How does a helical binder cover a surface where hydrophobic side chains lie among charged and polar ones? That is the problem posed by this site on a bacterial DUF302 domain-containing protein, which spans a helix and nearby strands and loops. All structures and binding outcomes here are computed predictions, not experimental measurements.

Target sequence: MPALFLEDTSPKNLVATTAAFKESVKAAGWSVLGVTNMAGILSERGFTLHPVLIFDACSGRFSADLLSKDETRFVASMIPCRVAIYQTSTGKVIISRMNSVAMAGMVGGHAGTVIRKSGEEMEQIIQATLKKLEK

Starting minibinder, 92 residues: MELLRELRPYFDRNTLQIAEQTFEAFADSDDDEQELYAETLLDFFSPRQIRQIVRALARVDDDDDRYYARRMRRILRRAFRRRRRRRRRRRR

The two are predicted to dock like this:
């Protein structure tokens, strides 16, 4: 059974990892549409969490392909690609995301094909991020 | 560092750590990266918290940090205004 979530440990702190990820998204021609500071939101409600940011990243060309047709736009709730960057209780920084290849297989058809290509690009973005941080 | 002392009454430990990490990264980076770190700070903090950080940066007077604090303040204010202008255009 394939893993539902993919995670990688960053060699750098949360701020550096976040900045490198955003730069890699932009370099790939993608956009960060939104960032949710979940720990900050919950702190206002009295909950204490280690830091966790949730990024909504979008490729215009993949999104337009899927959303422009009635046959494929049912996947809209998976768009944009969601990536979390969080810090553990021991100080590790993790990049976490859904396994897009597994989801593509479950969706099938043209929508599945586009989701697979989109996921492969996001994995390349994340690997470029990690490679930059290794230097 | 002086920035952390100015912010401690207002922020919890994790929030202070993020502010410190961002300022340190900003001070070690080139002009393009400085803009990136200012934008990244906007991802971590609410508008209210950003205003508190801007005021704290203005009060930094340590010789080693003063230049970078004033530069970060200027860049951060510009990025903050850009983000608010995009919000207003979408509401029209």
């Amino acid at each position: 059974m394939p893993a539902l979530f993919l995670e990688d440990t960053s060699p750098k702190n949360l701020v550096a990892t976040t900045a490198a990820f955003k730069e890699s998204v932009k370099a790939a021609g993608w956009s960060v549409l939104g960032v949710t500071n979940m720990a900050g939101i919950l702190s206002e409600r009295g909950f204490t969490l280690h830091p966790v940011l949730i990024f909504d990243a979008c490729s215009g060309r993949f999104s337009a392909d899927l959303l422009s047709k009635d046959e494929t736009r049912f996947v809209a709730s998976m768009i944009p690609c969601r990536v979390a960057i969080y810090q553990t209780s021991t100080g590790k920084v993790i990049i976490s995301r859904m396994n897009s290849v597994a989801m593509a297989g479950m969706v099938g058809g043209h929508a599945g094909t586009v989701i697979r290509k989109s996921g492969e690009e996001m994995e390349q973005i994340i690997q470029a991020t990690l490679k930059k941080l290794e230097k | 560092m002086e920035l952390l002392r100015e912010l401690r009454p207002y922020f919890d430990r994790n929030t202070l750590q993020i502010a410190e990490q961002t300022f340190e990264a900003f001070a070690d980076s080139d002009d393009d990266e400085q803009e990136l770190y200012a934008e990244t700070l906007l991802d971590f903090f609410s508008p209210r918290q950003i205003r508190q950080i801007v005021r704290a940066l203005a009060r930094v007077d340590d010789d080693d940090d003063r230049y970078y604090a004033r530069r970060m303040r200027r860049i951060l204010r510009r990025a903050f205004r850009r983000r608010r202008r995009r919000r207003r255009r979408r509401r029209r």

The binder docks mainly through helices 2 and 3. Helix 2 meets target N13, V15, L49 and P51, while helix 3 lies along the target helix from L14 to K22 and reaches V35, N37 and L53. Each trial mutates the running best, initially this starting design.

Trial 1. What do E33K and E39D, both in binder helix 3, do?

Result: The design is predicted to bind more tightly and becomes the running best. Binder E33 has no steady contact, whereas K33 forms a salt bridge with target E23. Binder E39 only grazes target K22, but the shorter D39 bridges to it, and binder L36 gains packing against both target residues. Complementing these neighbouring charges probably helps, though neither mutation is tested alone.

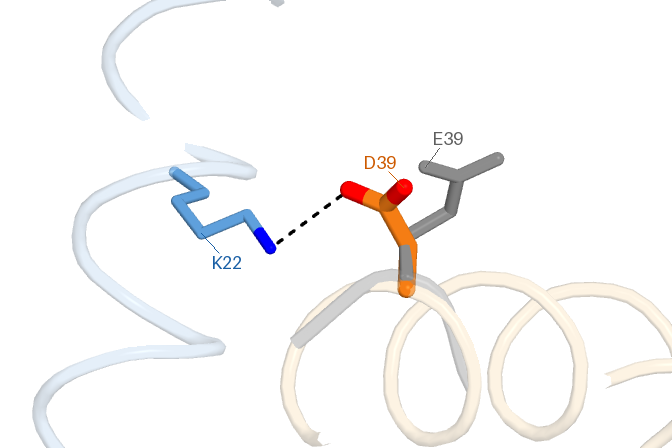
Binder E39D beside target K22, with the old side chain gray, the new one orange and the target blue. In every panel, a dashed line is a polar contact in that particular model; the text follows the consensus of the predictions, so the two can differ.

Trial 2. What follows from A25L in binder helix 2?

Result: The mutation is expected to enhance affinity and is carried forward. Alanine makes no lasting contact, while leucine reaches target V15 and A16. The added hydrophobic cover seems to outweigh the loss of contact between binder Y37 and target V15.

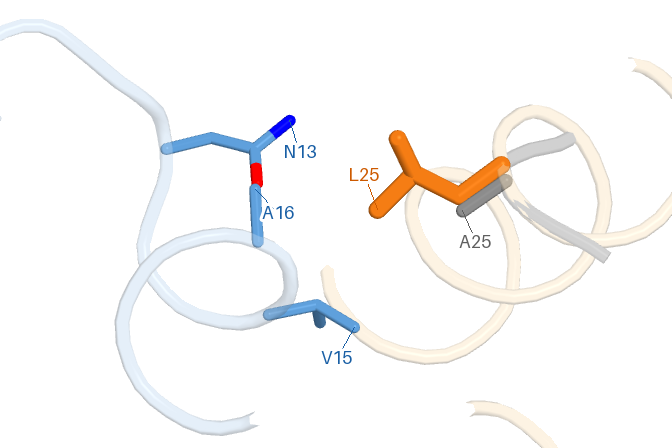
Binder A25L with target N13, V15 and A16.

Trial 3. Does E2Q, in binder helix 1, matter?

Result: Predicted affinity is about the same, so the running best stands. Neither side chain engages the target, and a contact gained between binder F44 and target V15 brings no evident benefit.

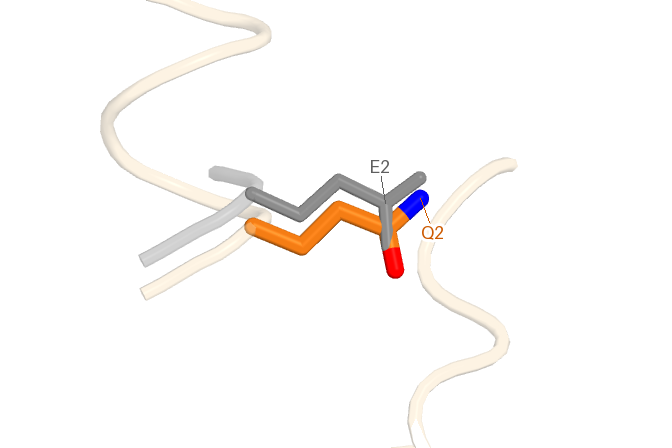
Binder E2Q, with no target residue close enough to draw.

Trial 4. How does D43E, in binder helix 3, fare?

Result: Little change in affinity is expected, and D43 stays. Both acids form a salt bridge with target K22 and touch V35. Glutamate also packs against K22, but binder T40 loses its hydrogen bond to that lysine, so the effects may cancel.

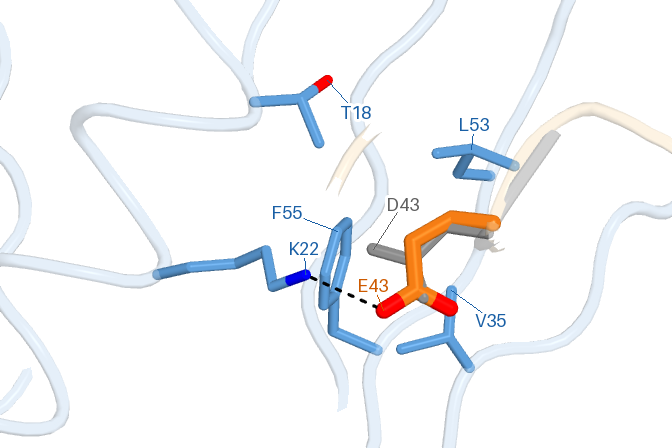
Binder D43E with target T18, K22, V35, L53 and F55.

Trial 5. What if D43E is paired with N14M in binder helix 2?

Result: The pair is predicted to bind about as tightly as the running best and is not kept. Binder E43 makes the same trade as before, while position 14 shifts its packing from target P51 to H50. Exchanging one loop contact for another apparently adds little.

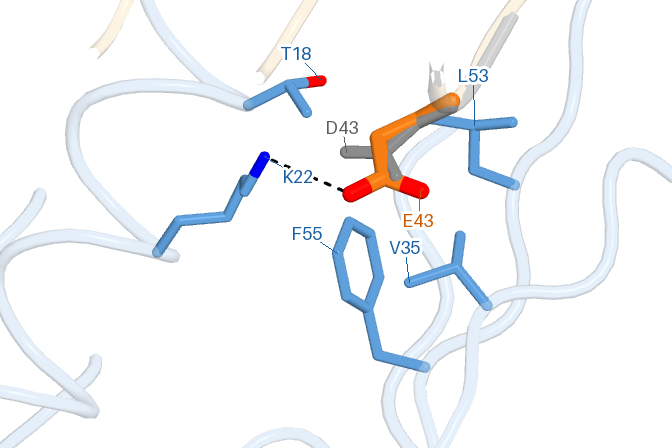
Binder D43E among target residues including K22 and V35.

Trial 6. What about L4V in binder helix 1 with N14D in helix 2?

Result: This design is predicted to bind more tightly, and both mutations are kept. Binder D14 retains the asparagine's packing against target P51 and adds a hydrogen bond to H50, whose ring can donate one to a carboxylate. Binder position 4 has no steady contact either way, so N14D is the likelier cause, although it is not isolated.

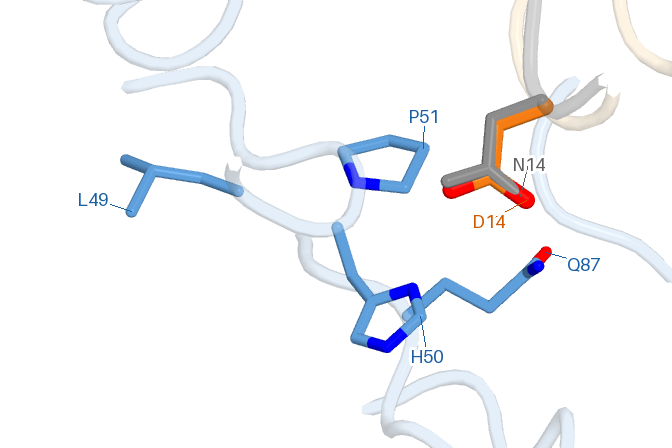
Binder N14D with target L49, H50, P51 and Q87.

Trial 7. What is the effect of Y37M in binder helix 3?

Result: It is expected to reduce affinity, so Y37 stays. Both side chains rest against target A19, and the contacts do not explain the difference. Perhaps the rigid ring fills this space better than a flexible chain.

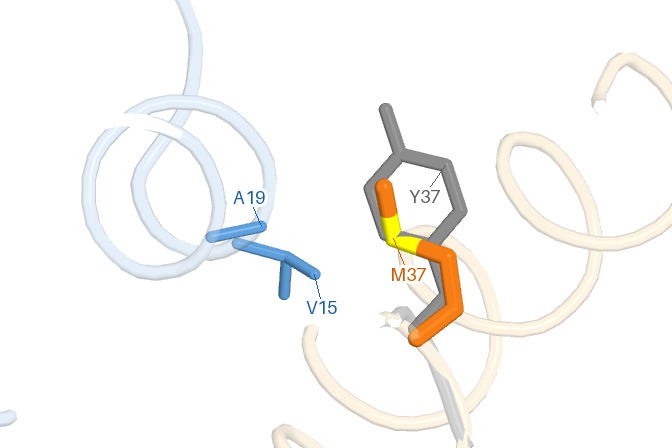
Binder Y37M with target V15 and A19.

Trial 8. What happens with T15D in binder helix 2, Q49D in helix 4, and R70I and R88G in helix 5?

Result: Together they are expected to enhance affinity, and all four join the running best. None holds a target contact before or after, so contacts offer no explanation. Each makes the binder's net charge more negative, which might affect its fold or longer-range electrostatics.

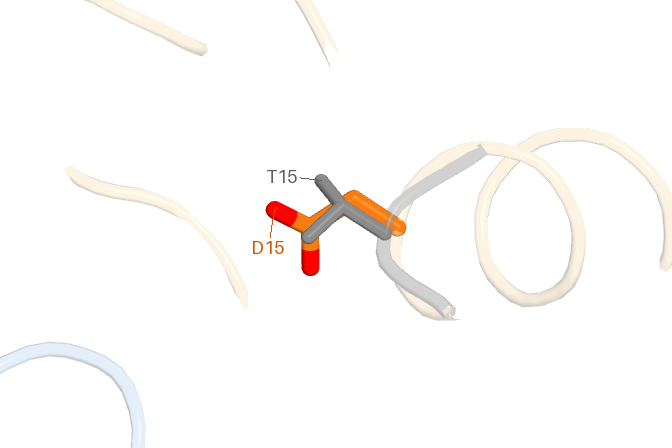
Binder T15D, with no target residue near enough to show.

Trial 9. How does the binder respond to Q17K and L25M in helix 2, plus L36F and D43Q in helix 3?

Result: It is predicted to bind far more weakly, and the set is dropped. In the running best, binder Q17 hydrogen-bonds to target Q87, L25 covers target V15 and A16, L36 meets target A19 and E23, and D43 pairs with target K22. The mutant cannot be placed reliably on the target, so its contacts are unknown. Losing a charge beside K22 or crowding the target helix could contribute, but no single mutation can be blamed.

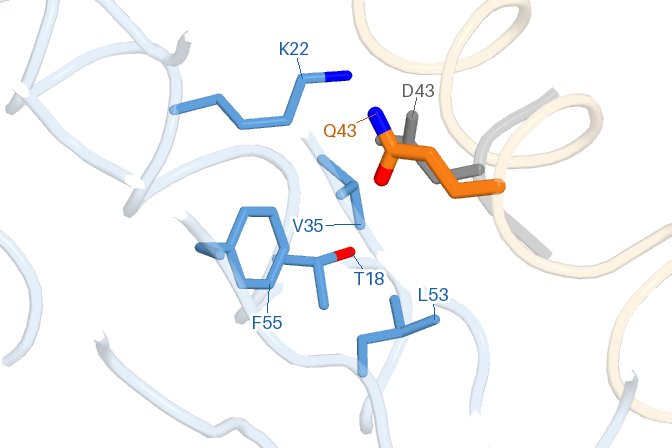
Binder D43Q with target T18, K22, V35, L53 and F55.

Trial 10. Does R84L, in binder helix 5, alter the prediction?

Result: Modelled affinity is essentially unchanged, and R84 stays. Neither the charged nor the hydrophobic side chain has a steady partner on the target.

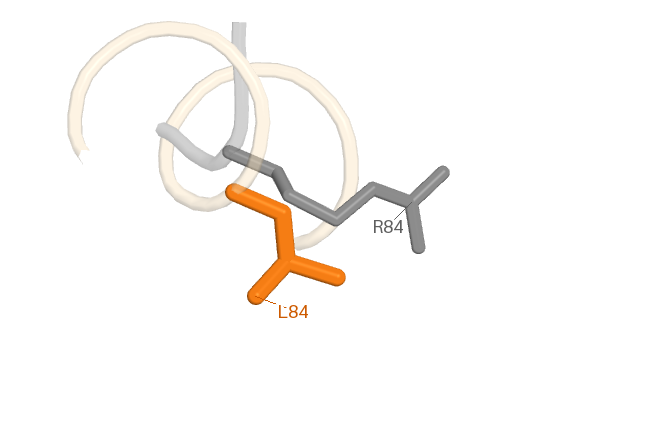
Binder R84L, with no target residue in drawing range.

Trial 11. What if P47E, in binder helix 4, accompanies R84L?

Result: Similar affinity is predicted, and neither mutation is kept. Both positions remain without lasting target contacts, so the new acid has no evident partner there.

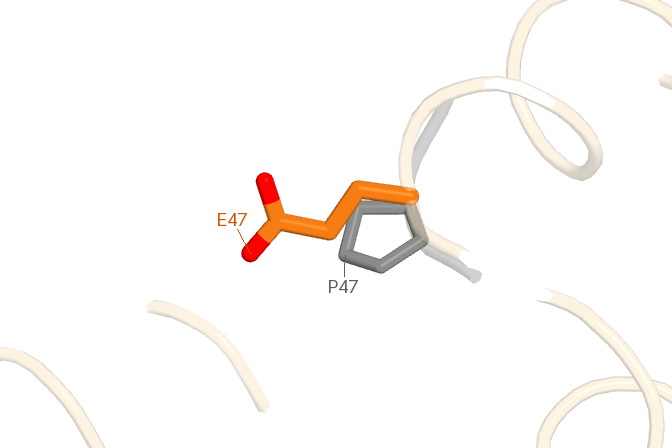
Binder P47E, with no target residue close enough to appear.

Trial 12. What does R13P do in binder helix 2?

Result: Expected affinity holds about level, and the running best stands. Neither residue engages the target, though binder L36 picks up packing against target K22. Proline can disrupt a helix but appears tolerated here.

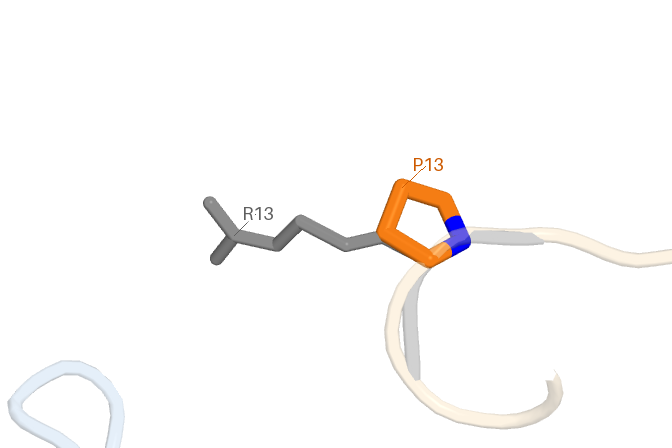
Binder R13P, with no target residue near enough to draw.

Trial 13. How do R5E in binder helix 1 and R81G in helix 5 fare?

Result: The design is predicted to bind about as tightly as before and is set aside. Both positions stay off the interface. Binder L36 again gains contact with target K22, without apparent benefit.

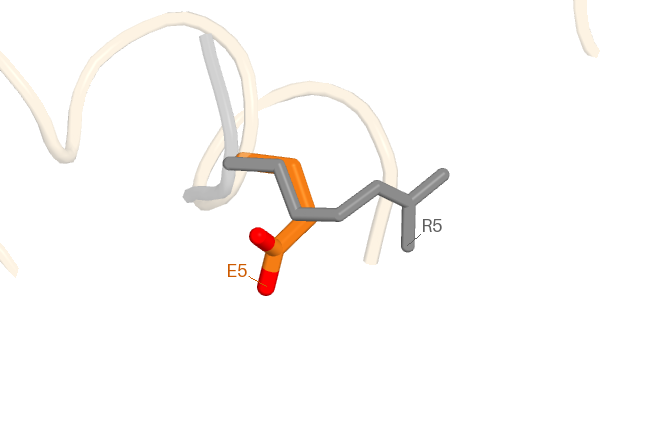
Binder R5E, with the target too distant to show.

Trial 14. What comes of A79Q in binder helix 5?

Result: No appreciable change in affinity is expected, so A79 remains. The longer, polar glutamine finds no more of a target partner than alanine does. The contact between binder L36 and target K22 appears here too.

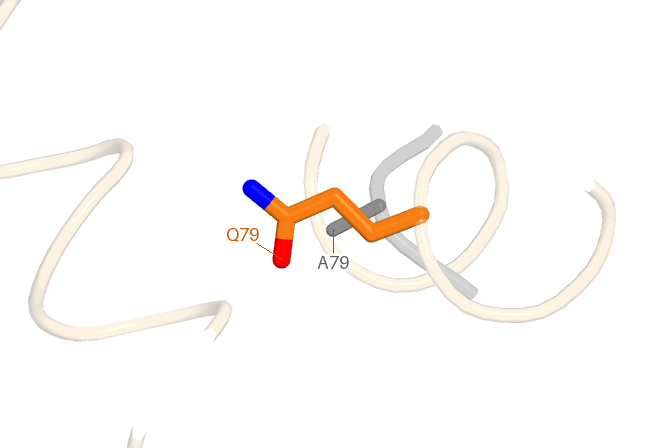
Binder A79Q, with no target residue in drawing range.

Trial 15. What follows from F44I in binder helix 3 with R83K in helix 5?

Result: The design is predicted to bind far more weakly, and neither mutation is kept. Binder F44 nestles against target L14, T18 and L53. Isoleucine keeps the backbone hydrogen bond to target N37 but packs only against L53, and binder Q21 loses contact with target V15. Binder R83 sits near the like charge of target K22, whereas K83 has no steady contact. Easing that repulsion seems unlikely to hurt, so the lost aromatic packing is the probable cause, though it is not tested alone.

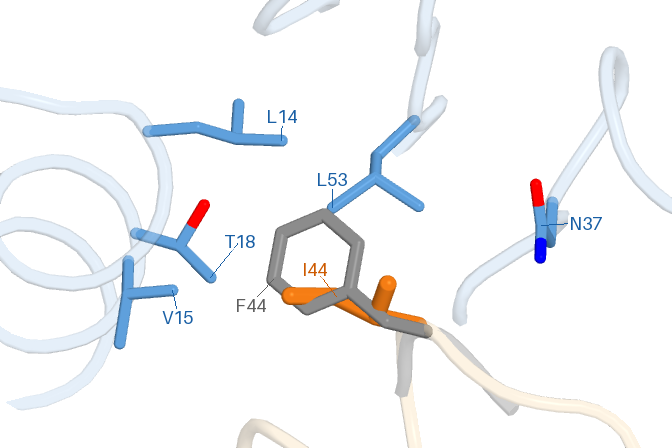
Binder F44I with target L14, V15, T18, N37 and L53.

Trial 16. Does the charge reversal R81E, in binder helix 5, matter?

Result: Predicted affinity is much the same, and R81 stays. Neither charge makes a lasting contact with the target.

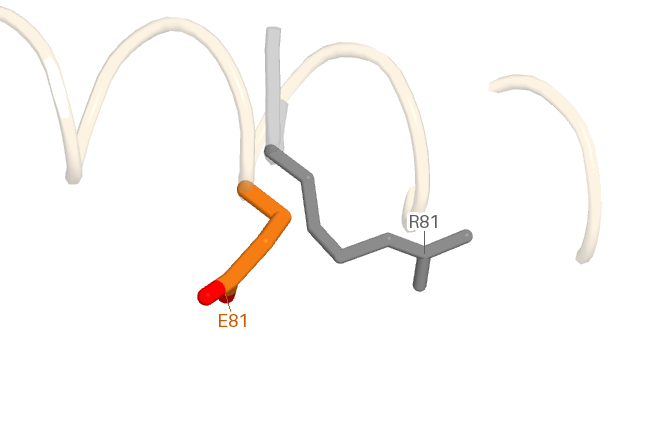
Binder R81E, with no target residue close enough to show.

The best design overall comes from trial 8. It carries L4V, N14D, T15D, A25L, E33K, E39D, Q49D, R70I and R88G, has a confidently modelled interface, and is predicted to bind far more tightly than the start.

Final sequence: MELVRELRPYFDRDDLQIAEQTFELFADSDDDKQELYADTLLDFFSPRDIRQIVRALARVDDDDDRYYAIRMRRILRRAFRRRRRRRGRRRR

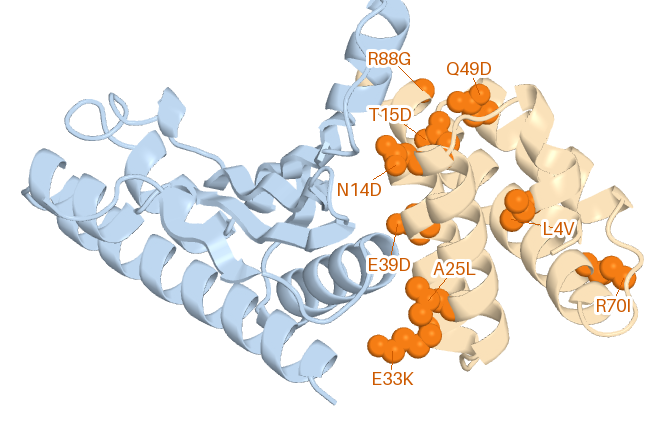
The final complex, with the target pale blue, the binder pale orange and side chains that differ from the start as orange spheres.

The predictions favor hydrophobic packing bordered by matched polar partners, carried by binder helices 2 and 3. For packing, they favor aromatic F44 against target L14, T18 and L53, leucine at 25 over target V15 and A16, and tyrosine at 37 on target A19, supported by binder I18, Q21, L36 and T40. For polar pairing, they favor lysine at binder position 33 opposite target E23, aspartate at 39 and either acid at 43 beside target K22, and aspartate at 14 for target H50, with binder Q17 reaching target Q87.

Mutations away from the interface mostly leave predicted affinity unchanged, apart from one favorable set that makes the binder more negative. The predictions argue against methionine at binder position 37, against the combined replacement of Q17, L25, L36 and D43 tried here, and probably against giving up the ring of F44.